# An antibody against a clostridial 4Fe-4S binding protein

A lysine on a short helix, right beside a cysteine-rich loop, marks this site on a 4Fe-4S binding protein from Clostridia. The binder is an antibody Fv with a heavy chain (HC) and a light chain (LC).

Target: MTCHFKILLNEKWCKDCGICAAYCPKTVLVINEMKKLIVAGEEKCIGCGLCEFRCPDMAITVEKREVK

Starting design: VH: QVQLVQSGAEVKKPGASVKVSCKASGYTFTDYFLSWVRQAPGQGIEWMGWILSLVSKTNYAQKVQGRVTMTTDRSTSTAYMDLRSLRSDDTAVYYCAREARVIIGIDDDDDNEYVWGQGTTVTVSS VL: DVVMTQSPLSLPVTLGQPASISCRSSQSLLDDLGDSSLNWFQQRPGQSPRRLIYKASNRDSGVPDRFSGSGSGTDFTLKISRVEAEDVGFYYCMQDFGAYSTFGGGTKVEIK

Folding the sequences together gives this model.
């Protein structure tokens, strides 16, 4: 399965607020039962960048993977 | 009601460019992805890419990467698809569509439908 | 690239009889939530496409219940339980699992 986008999470800066998960249209970012943000199913990411745009702690970056 | 109205038919020569417009009404323009597809005569539908106006992001199909630019004008709620270096195999009906995927803030699970423009015929011939 | 293969390419049907269209993906469309990112579109003659089914089996609002979708992962089916005259046209499956969407080649449904 090819992942076209990579989600880089800075765990030191992330406060697990869940804003990015609420805005992810593909449910790639989720808050688990331990109230921690996890990247679930990175292969579904479409690169829209809503998570970067909304994160108040600037803890998340979406990067395009090299094609070929 | 949600409506997408596209610009009129175009005839172009190889090597030229075409810019198709898609004017949206009846919904909050920045809340949805807007995609472009095309359909060559007698053939199936080919996905070209999407644009998300809220964050000015695009994603293009590999086949048209480098030749296509998708933009929006929020003040007029209008999307544009600009295809450059036209070839005869770019002859097609081009459609814009508002995707059903809504940009969800908090727990918005409204089921929405795809809404399509009427299509714009682009003919590329010498 | 994810290749979507439809069969049959042409489907002549008798009014009131069932119709079945197959779609196969070159890669699994099943995600870790149990959803398959497979859509079905209808295109009536001279009209824009219309989505019928999303996530393999969910009907869009306003779609008659004679349309149903099934399947998971790589193999999917669209069924029309009783074909009506208004069902003539082309049917396309489409995957939107990841960053790039692809359509199947289409199936023409016509009344014989």
């Amino acid at each position: 399965m090819t992942c076209h986008f990579k989600i880089l999470l800075n765990e030191k800066w992330c406060k697990d607020c869940g804003i990015c998960a609420a805005y992810c249209p593909k449910t790639v970012l989720v808050i688990n039962e331990m109230k921690k943000l996890i990247v679930a199913g990175e292969e579904k990411c479409i690169g829209c960048g809503l998570c970067e745009f909304r994160c108040p702690d600037m803890a998340i970056t979406v990067e395009k993977r090299e094609v070929k | 009601q949600v409506q997408l109205v596209q610009s009129g038919a175009e005839v172009k020569k190889p090597g030229a460019s075409v810019k198709v417009s898609c004017k949206a009404s009846g919904y909050t323009f920045t809340d949805y992805f807007l995609s472009w597809v095309r359909q060559a005569p007698g053939q199936g539908i080919e996905w070209m890419g999407w644009i998300l106006s809220l964050v000015s992001k695009t994603n293009y199909a590999q086949k048209v990467q480098g030749r296509v630019t998708m933009t929006t004008d929020r003040s007029t709620s209008t999307a544009y698809m600009d295809l450059r270096s036209l070839r005869s195999d770019d002859t097609a009906v081009y459609y814009c569509a508002r995707e059903a995927r809504v940009i969800i803030g908090i727990d918005d699970d409204d089921d929405n439908e795809y809404v399509w423009g009427q299509g714009t015929t682009v003919t590329v011939s010498s | 690239d994810v290749v979507m293969t439809q069969s049959p390419l042409s489907l002549p049907v008798t009014l009131g009889q069932p119709a079945s269209i197959s779609c196969r993906s070159s890669q699994s469309l099943l995600d870790d939530l149990g959803d398959s990112s497979l859509n079905w579109f209808q295109q009536r003659p001279g009209q824009s496409p219309r989505r019928l089914i999303y996530k393999a089996s969910n009907r869009d609002s306003g779609v008659p219940d004679r349309f149903s979708g099934s399947g998971s992962g790589t193999d999917f089916t669209l069924k029309i339980s009783r074909v009506e005259a208004e069902d003539v046209g082309f049917y396309y499956c489409m995957q939107d699992f990841g960053a790039y969407s692809t359509f199947g080649g289409g199936t023409k449904v016509e009344i014989k």

Every structure and outcome here is computed, with nothing measured at the bench. Numbering is sequential along each chain. Binder residues carry HC or LC, and all others belong to the target. Each mutant is compared with the parent sequence, the best design up to that point.

## The Leu50 patch and the Lys44 edge

After HC Leu52 to Val and LC Asp31 to His, how well does this binder bind?

Prediction: Probably far less well than before. In the parent sequence, HC Leu52 rests against Leu50, and LC Asp31 forms a salt bridge with Lys44. Valine has less reach and histidine lacks the negative charge, so both contacts may suffer. The mutant has no reliable pose in which to check.

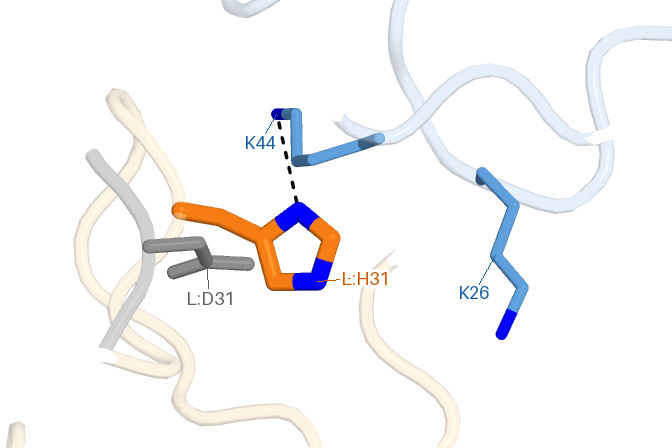
LC Asp31 to His near Lys26 and Lys44, with the old side chain gray, the new one orange and target residues blue. Each close-up shows one of several predicted models, with close polar atoms joined by dashes; the description keeps to bonds found in a majority of the models.

If we make HC Gly105 to Ala and LC Phe97 to Gly, do we lose affinity?

Prediction: Yes, affinity falls sharply, and the binding position becomes uncertain. HC Gly105 only grazes Ala22 and Tyr23. LC Phe97 lies against Met1, Glu43 and Lys44 and makes a backbone hydrogen bond to Lys26. Removing its ring is the likelier cause, though the added HC methyl could also matter.

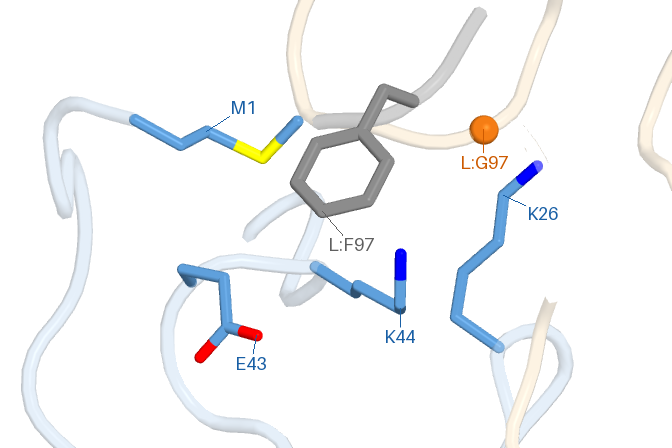
LC Phe97 to Gly, with Met1, Lys26, Glu43 and Lys44.

How does binding shift, if at all, with HC Leu52 to Ile and LC Gln27 to Asn?

Prediction: It shifts far downward, with no dependable pose. LC Gln27 only brushes Met1, whereas HC Leu52 sits on Leu50. Isoleucine, like valine, branches close to the backbone, so this contact may need leucine's shape as well as its hydrophobicity.

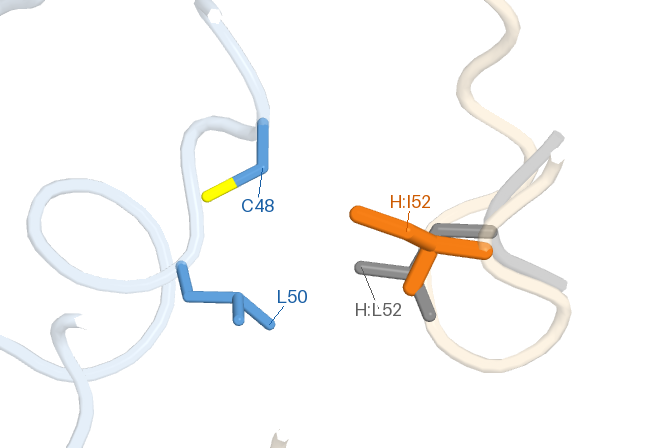
HC Leu52 to Ile, beside Cys48 and Leu50.

Assuming a mutant with LC Asp31 to Glu and LC Asp32 to Ala were built, would it beat the parent sequence?

Prediction: Probably not; it would fall far short. Both aspartates form salt bridges with Lys44. Alanine removes one charge and glutamate carries the other farther out, which may disrupt the pairing. No convincing complex emerges to confirm this.

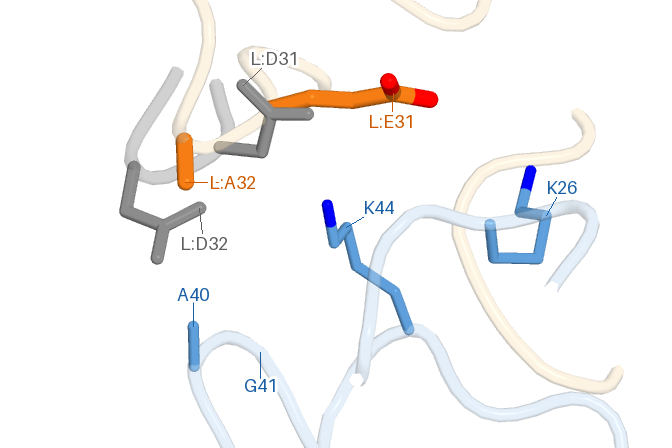
LC Asp31 to Glu and LC Asp32 to Ala, with Lys26, Ala40, Gly41 and Lys44.

## Phe53 and the two lysines

Would dropping the mutant with HC Val55 to Ile and LC Ser37 to Trp mean missing a better binder?

Prediction: Yes, keep it; it binds better. HC Val55 touches Phe53, and the larger isoleucine adds Gly49. LC Ser37 scarcely reaches Lys26, but tryptophan lies against both Lys26 and Lys44, whose long carbon chains suit an aromatic face. The extra packing plausibly outweighs a new like-charge approach between LC Asp32 and Glu43. Both edits enter the parent sequence.

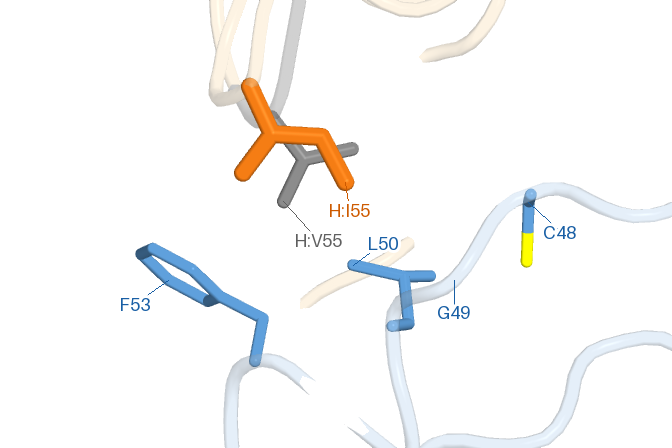
HC Val55 to Ile, with Cys48, Gly49, Leu50 and Phe53.

After HC Ile103 to Val and LC Phe97 to Ala, how well does this binder bind?

Prediction: Probably less well than before. HC residue 103 trades Leu50 for Ala22. LC Ala97 only skims the ring's former partners and loses the backbone bond to Lys26, while LC Gln27 lets go of Met1. The thinner LC contact is a plausible cause, though the edits cannot be separated.

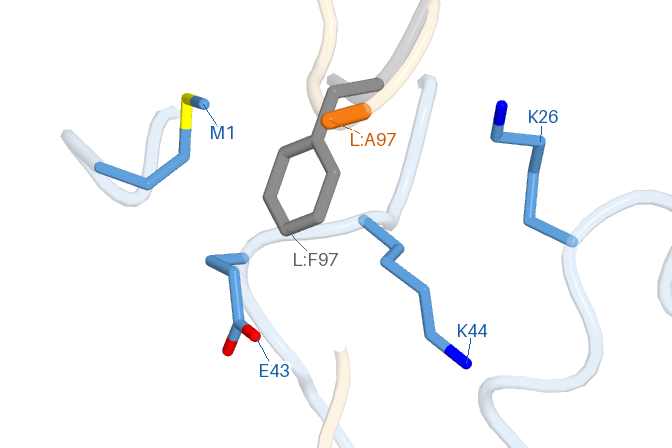
LC Phe97 to Ala, with Met1, Lys26, Glu43 and Lys44.

If we make LC Phe97 to Leu and LC Tyr100 to Gly, do we lose affinity?

Prediction: Yes, a great deal, and the model settles on no clear pose. These edits remove two rings from CDR-L3, one against Met1, Glu43 and Lys44, the other against His4. Leucine is less flat and glycine is more flexible, so the loop may lose both surface and shape.

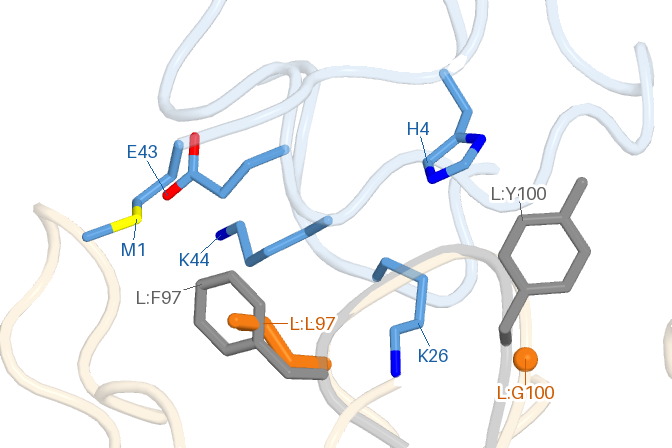
LC Phe97 to Leu and LC Tyr100 to Gly, with Met1, His4, Lys26, Glu43 and Lys44.

How does binding shift, if at all, with LC Trp37 to Asp and LC Phe97 to Tyr?

Prediction: It shifts downward. LC Asp37 replaces tryptophan's packing with salt bridges to Lys26 and Lys44. LC Tyr97 keeps its packing on Glu43 and Lys44 and hydrogen-bonds to Glu43, but loses Met1 and the backbone bond to Lys26. New polar contacts must pay for displacing water, and these may not make up for what is lost.

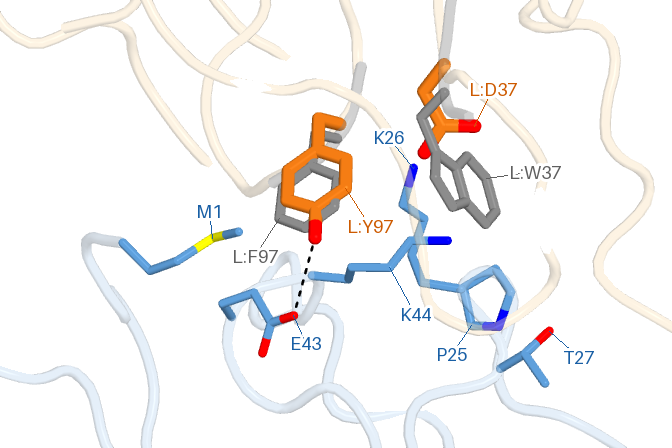
LC Trp37 to Asp and LC Phe97 to Tyr, with Met1, Pro25, Lys26, Thr27, Glu43 and Lys44.

Would a mutant with LC Asp32 to His and LC Asp96 to Ile beat the parent sequence?

Prediction: Probably not; it would trail far behind, without a trustworthy pose. Histidine should relieve the repulsion between LC Asp32 and Glu43. LC Asp96, however, makes a backbone hydrogen bond to Lys26, and a branched, nonpolar replacement might distort that arrangement. Either edit could be responsible.

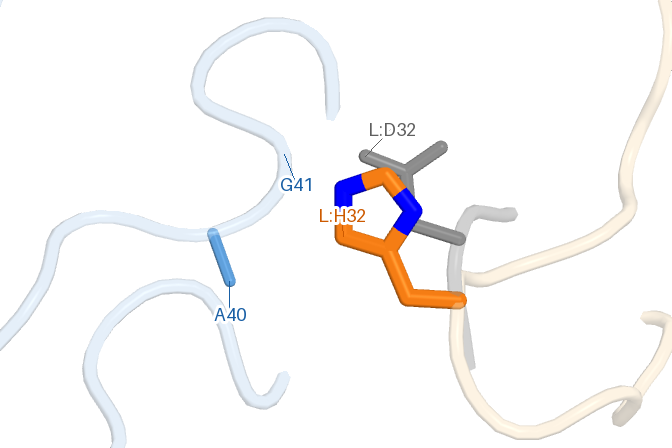
LC Asp32 to His near Ala40 and Gly41, with the mutant laid onto the earlier design's pose.

## Around the cysteine-rich loop

Would dropping the mutant with HC Leu52 to Glu and HC Ile104 to Leu mean missing a better binder?

Prediction: No, drop it; binding declines. HC Glu52 hardly touches Leu50, whose nonpolar surface offers a carboxylate no partner. HC Ile104 has only a glancing contact with Tyr23, and leucine there makes no steady contact at all. The loss against Leu50 seems the likelier cost.

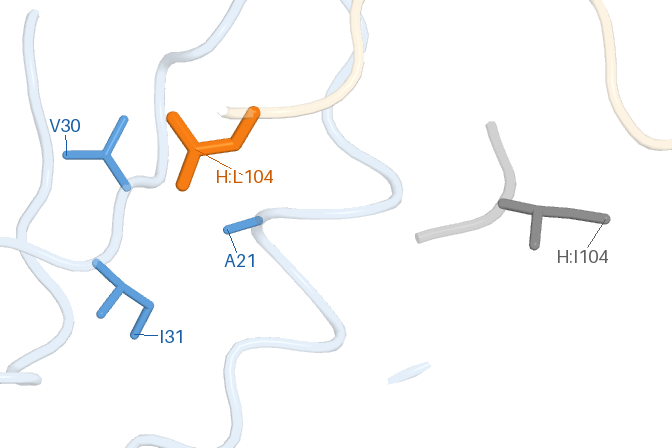
HC Ile104 to Leu, with Ala21, Val30 and Ile31, and the old binder laid onto the new pose.

After LC Phe97 to Leu and LC Ala99 to Gly, how well does this binder bind?

Prediction: Probably much less well than before. LC Leu97 keeps the Lys26 bond and the packing on Glu43 and Lys44, but loses Met1. LC Gly99 gives up His4 and Phe5 for a backbone-to-backbone bond with Cys45. HC Leu54 also leaves Phe53 and LC Gln27 leaves Met1, suggesting that the whole binder sits differently.

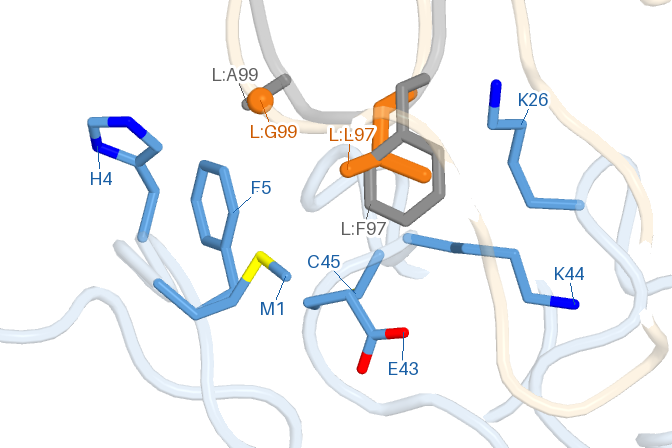
LC Phe97 to Leu and LC Ala99 to Gly, with Met1, His4, Phe5, Lys26, Glu43, Lys44 and Cys45.

If we make HC Asn59 to Phe and HC Ile103 to Thr, do we lose affinity?

Prediction: No, we gain it. HC Asn59 just reaches Ile46, whereas phenylalanine packs against Phe5 on the target's first strand. HC Thr103 gives up Leu50 and only brushes Ala22 and Tyr23. The new aromatic pairing is the more evident explanation, though it is not tested alone. Both edits are carried forward.

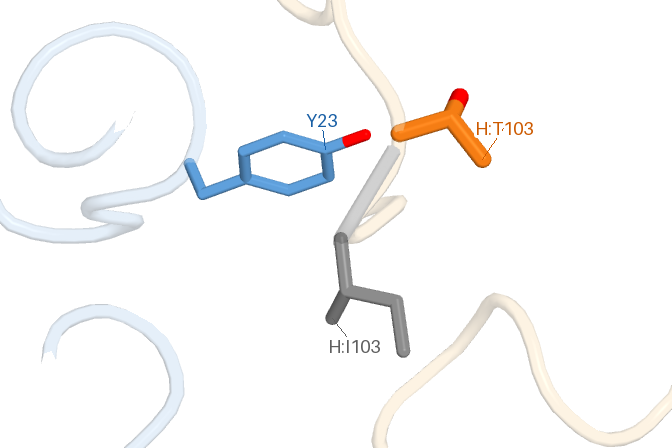
HC Ile103 to Thr near Tyr23, with the old binder laid onto the new pose.

How does binding shift, if at all, with HC Phe33 to Asp and HC Val102 to Ile?

Prediction: It shifts steeply downward, and no firm pose remains. HC Phe33 covers Pro25, Ile46, Cys48 and Leu50, while HC Val102 touches Leu50. Putting a small, charged side chain against this hydrophobic patch probably costs more than adding one carbon at HC residue 102.

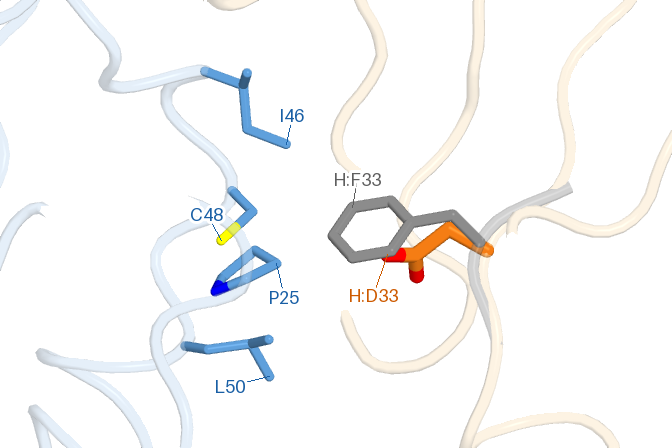
HC Phe33 to Asp, with Pro25, Ile46, Cys48 and Leu50, and the mutant laid onto the earlier design's pose.

## The CDR-L1 and CDR-H2 flanks

Would a mutant with LC Asp32 to Ile and LC Leu33 to Gln beat the parent sequence?

Prediction: Most likely, yes. LC Ile32 removes the like charge near Glu43 and rests on Ala40. LC Leu33 only skims Thr27, Val30 and Lys44, but glutamine hydrogen-bonds to Lys44 and the Thr27 backbone. Each side chain appears better matched to its surroundings.

Elsewhere, HC Phe59 gains Cys3, HC Gln62 bonds to the Met1 backbone and LC Tyr100 gains Thr2. LC Phe97 loses Met1, and LC Ala99 and LC Tyr100 lose His4. Both edits join the parent sequence.

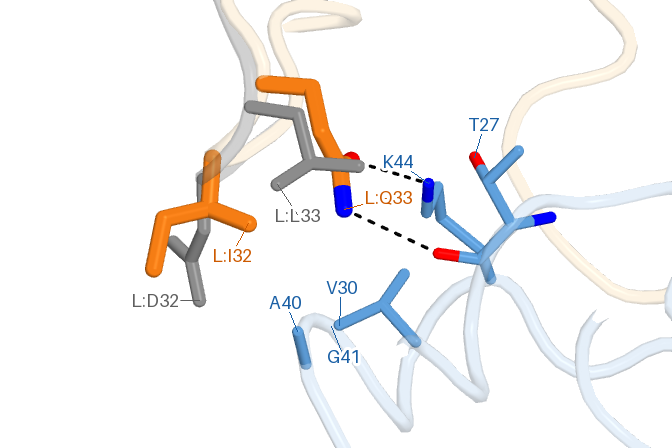
LC Asp32 to Ile and LC Leu33 to Gln, with Thr27, Val30, Ala40, Gly41 and Lys44.

Would dropping the mutant with HC Leu34 to Ile and HC Leu54 to Gln mean missing a better binder?

Prediction: No; it binds less well. HC residue 34 has no steady target contact in either form. HC Gln54 exchanges packing on Phe53 for a hydrogen bond to Arg54, perhaps a poor trade. Nearby, HC Phe33 loses Leu50, and HC Ile55 swaps Gly49 for Leu50.

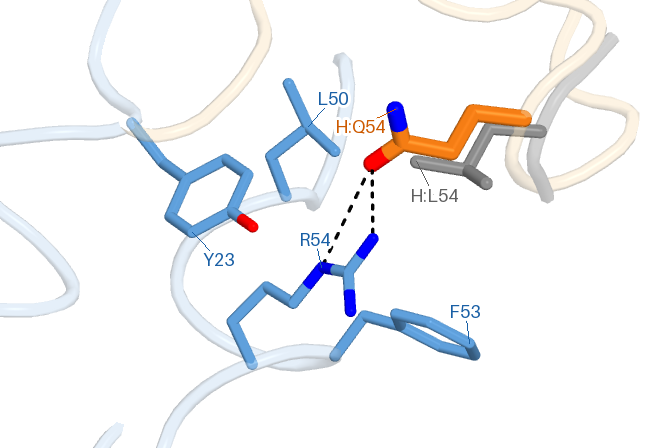
HC Leu54 to Gln, with Tyr23, Leu50, Phe53 and Arg54.

After HC Phe59 to Asn and LC Phe97 to Tyr, how well does this binder bind?

Prediction: Probably less well than before. Restoring HC Asn59 gives up Cys3 and Phe5 for a faint touch on Ile46, and LC Tyr100 also loses Cys3. LC Tyr97 keeps phenylalanine's contacts and adds a hydrogen bond to Glu43. The contacts point toward the missing HC ring, although tyrosine may carry its own cost.

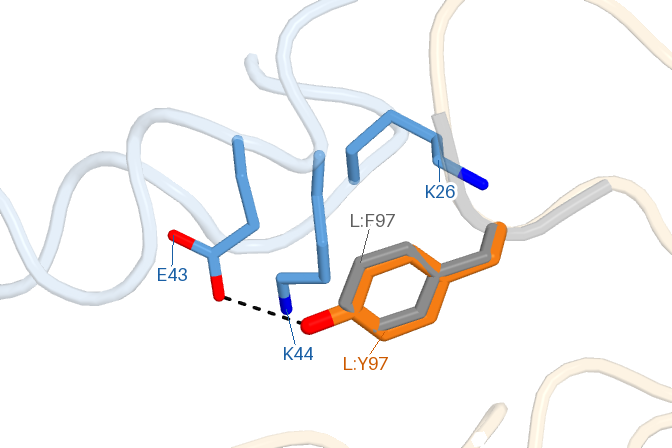
LC Phe97 to Tyr, with Lys26, Glu43 and Lys44.

If we make HC Leu54 to Gln and HC Ser56 to Gly, do we lose affinity?

Prediction: Yes, affinity falls. HC Gln54 again leaves Phe53 to bond with Arg54, while HC residue 56 makes no lasting contact before or after. The same exchange now accompanies a decline with two different partner edits, suggesting that covering Phe53 is worth more than the hydrogen bond.

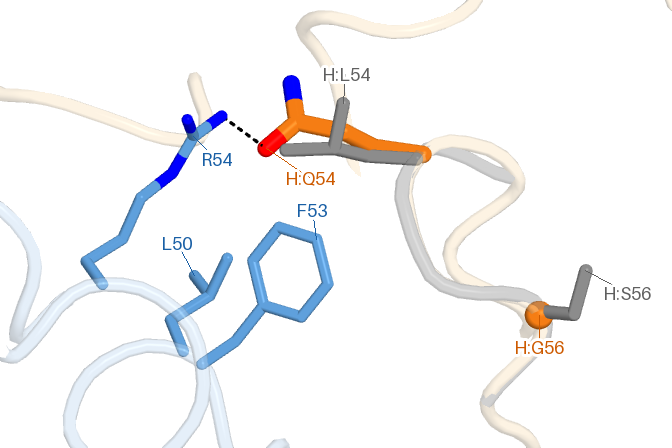
HC Leu54 to Gln and HC Ser56 to Gly, with Leu50, Phe53 and Arg54.

## The whole interface

The best design carries HC Ile55, HC Phe59, HC Thr103, LC Ile32, LC Gln33 and LC Trp37. It is predicted to bind far better than the starting design, and its interface is modelled with confidence.

Final design: VH: QVQLVQSGAEVKKPGASVKVSCKASGYTFTDYFLSWVRQAPGQGIEWMGWILSLISKTFYAQKVQGRVTMTTDRSTSTAYMDLRSLRSDDTAVYYCAREARVTIGIDDDDDNEYVWGQGTTVTVSS VL: DVVMTQSPLSLPVTLGQPASISCRSSQSLLDIQGDSWLNWFQQRPGQSPRRLIYKASNRDSGVPDRFSGSGSGTDFTLKISRVEAEDVGFYYCMQDFGAYSTFGGGTKVEIK

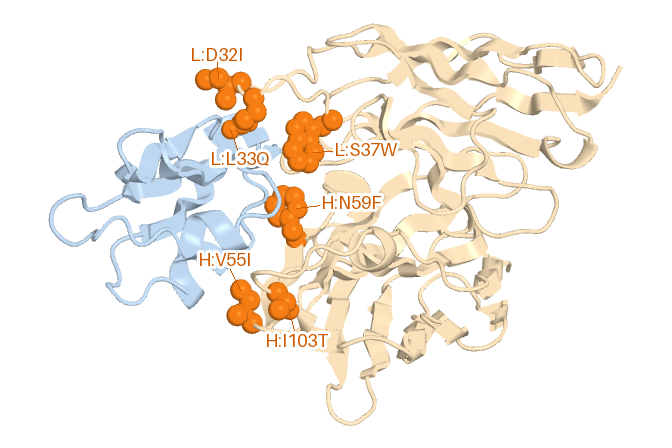
The final complex, with the target pale blue, the binder pale orange and side chains that differ from the start as orange spheres.

Because every mutant pairs two edits, preferences at single positions remain inferences. The predictions favor broad hydrophobic cover from Pro25 and Ile46 through to Phe53. Aromatic HC Phe33 and HC Trp50 cover Ile46 and Cys48, HC Leu52 and HC Val102 meet Leu50, and HC Leu54 and HC Ile55 flank Phe53. Another ring, HC Phe59, suits Cys3 and Phe5.

Around Lys26 and Lys44, they favor a mixture: rings at LC Trp37 and LC Phe97, a short acid at LC Asp31, an amide at LC Gln33 and the backbone bond from LC Asp96. Nonpolar LC Ile32 suits Ala40, while LC Ala99 and LC Tyr100 hold the target's first strand.

The predictions argue against acids on the hydrophobic patch or beside Glu43, valine or isoleucine in place of HC Leu52, and smaller side chains at the CDR-L3 contacts. They also discourage giving up the packing of HC Leu54 or LC Trp37 for a hydrogen bond or salt bridge.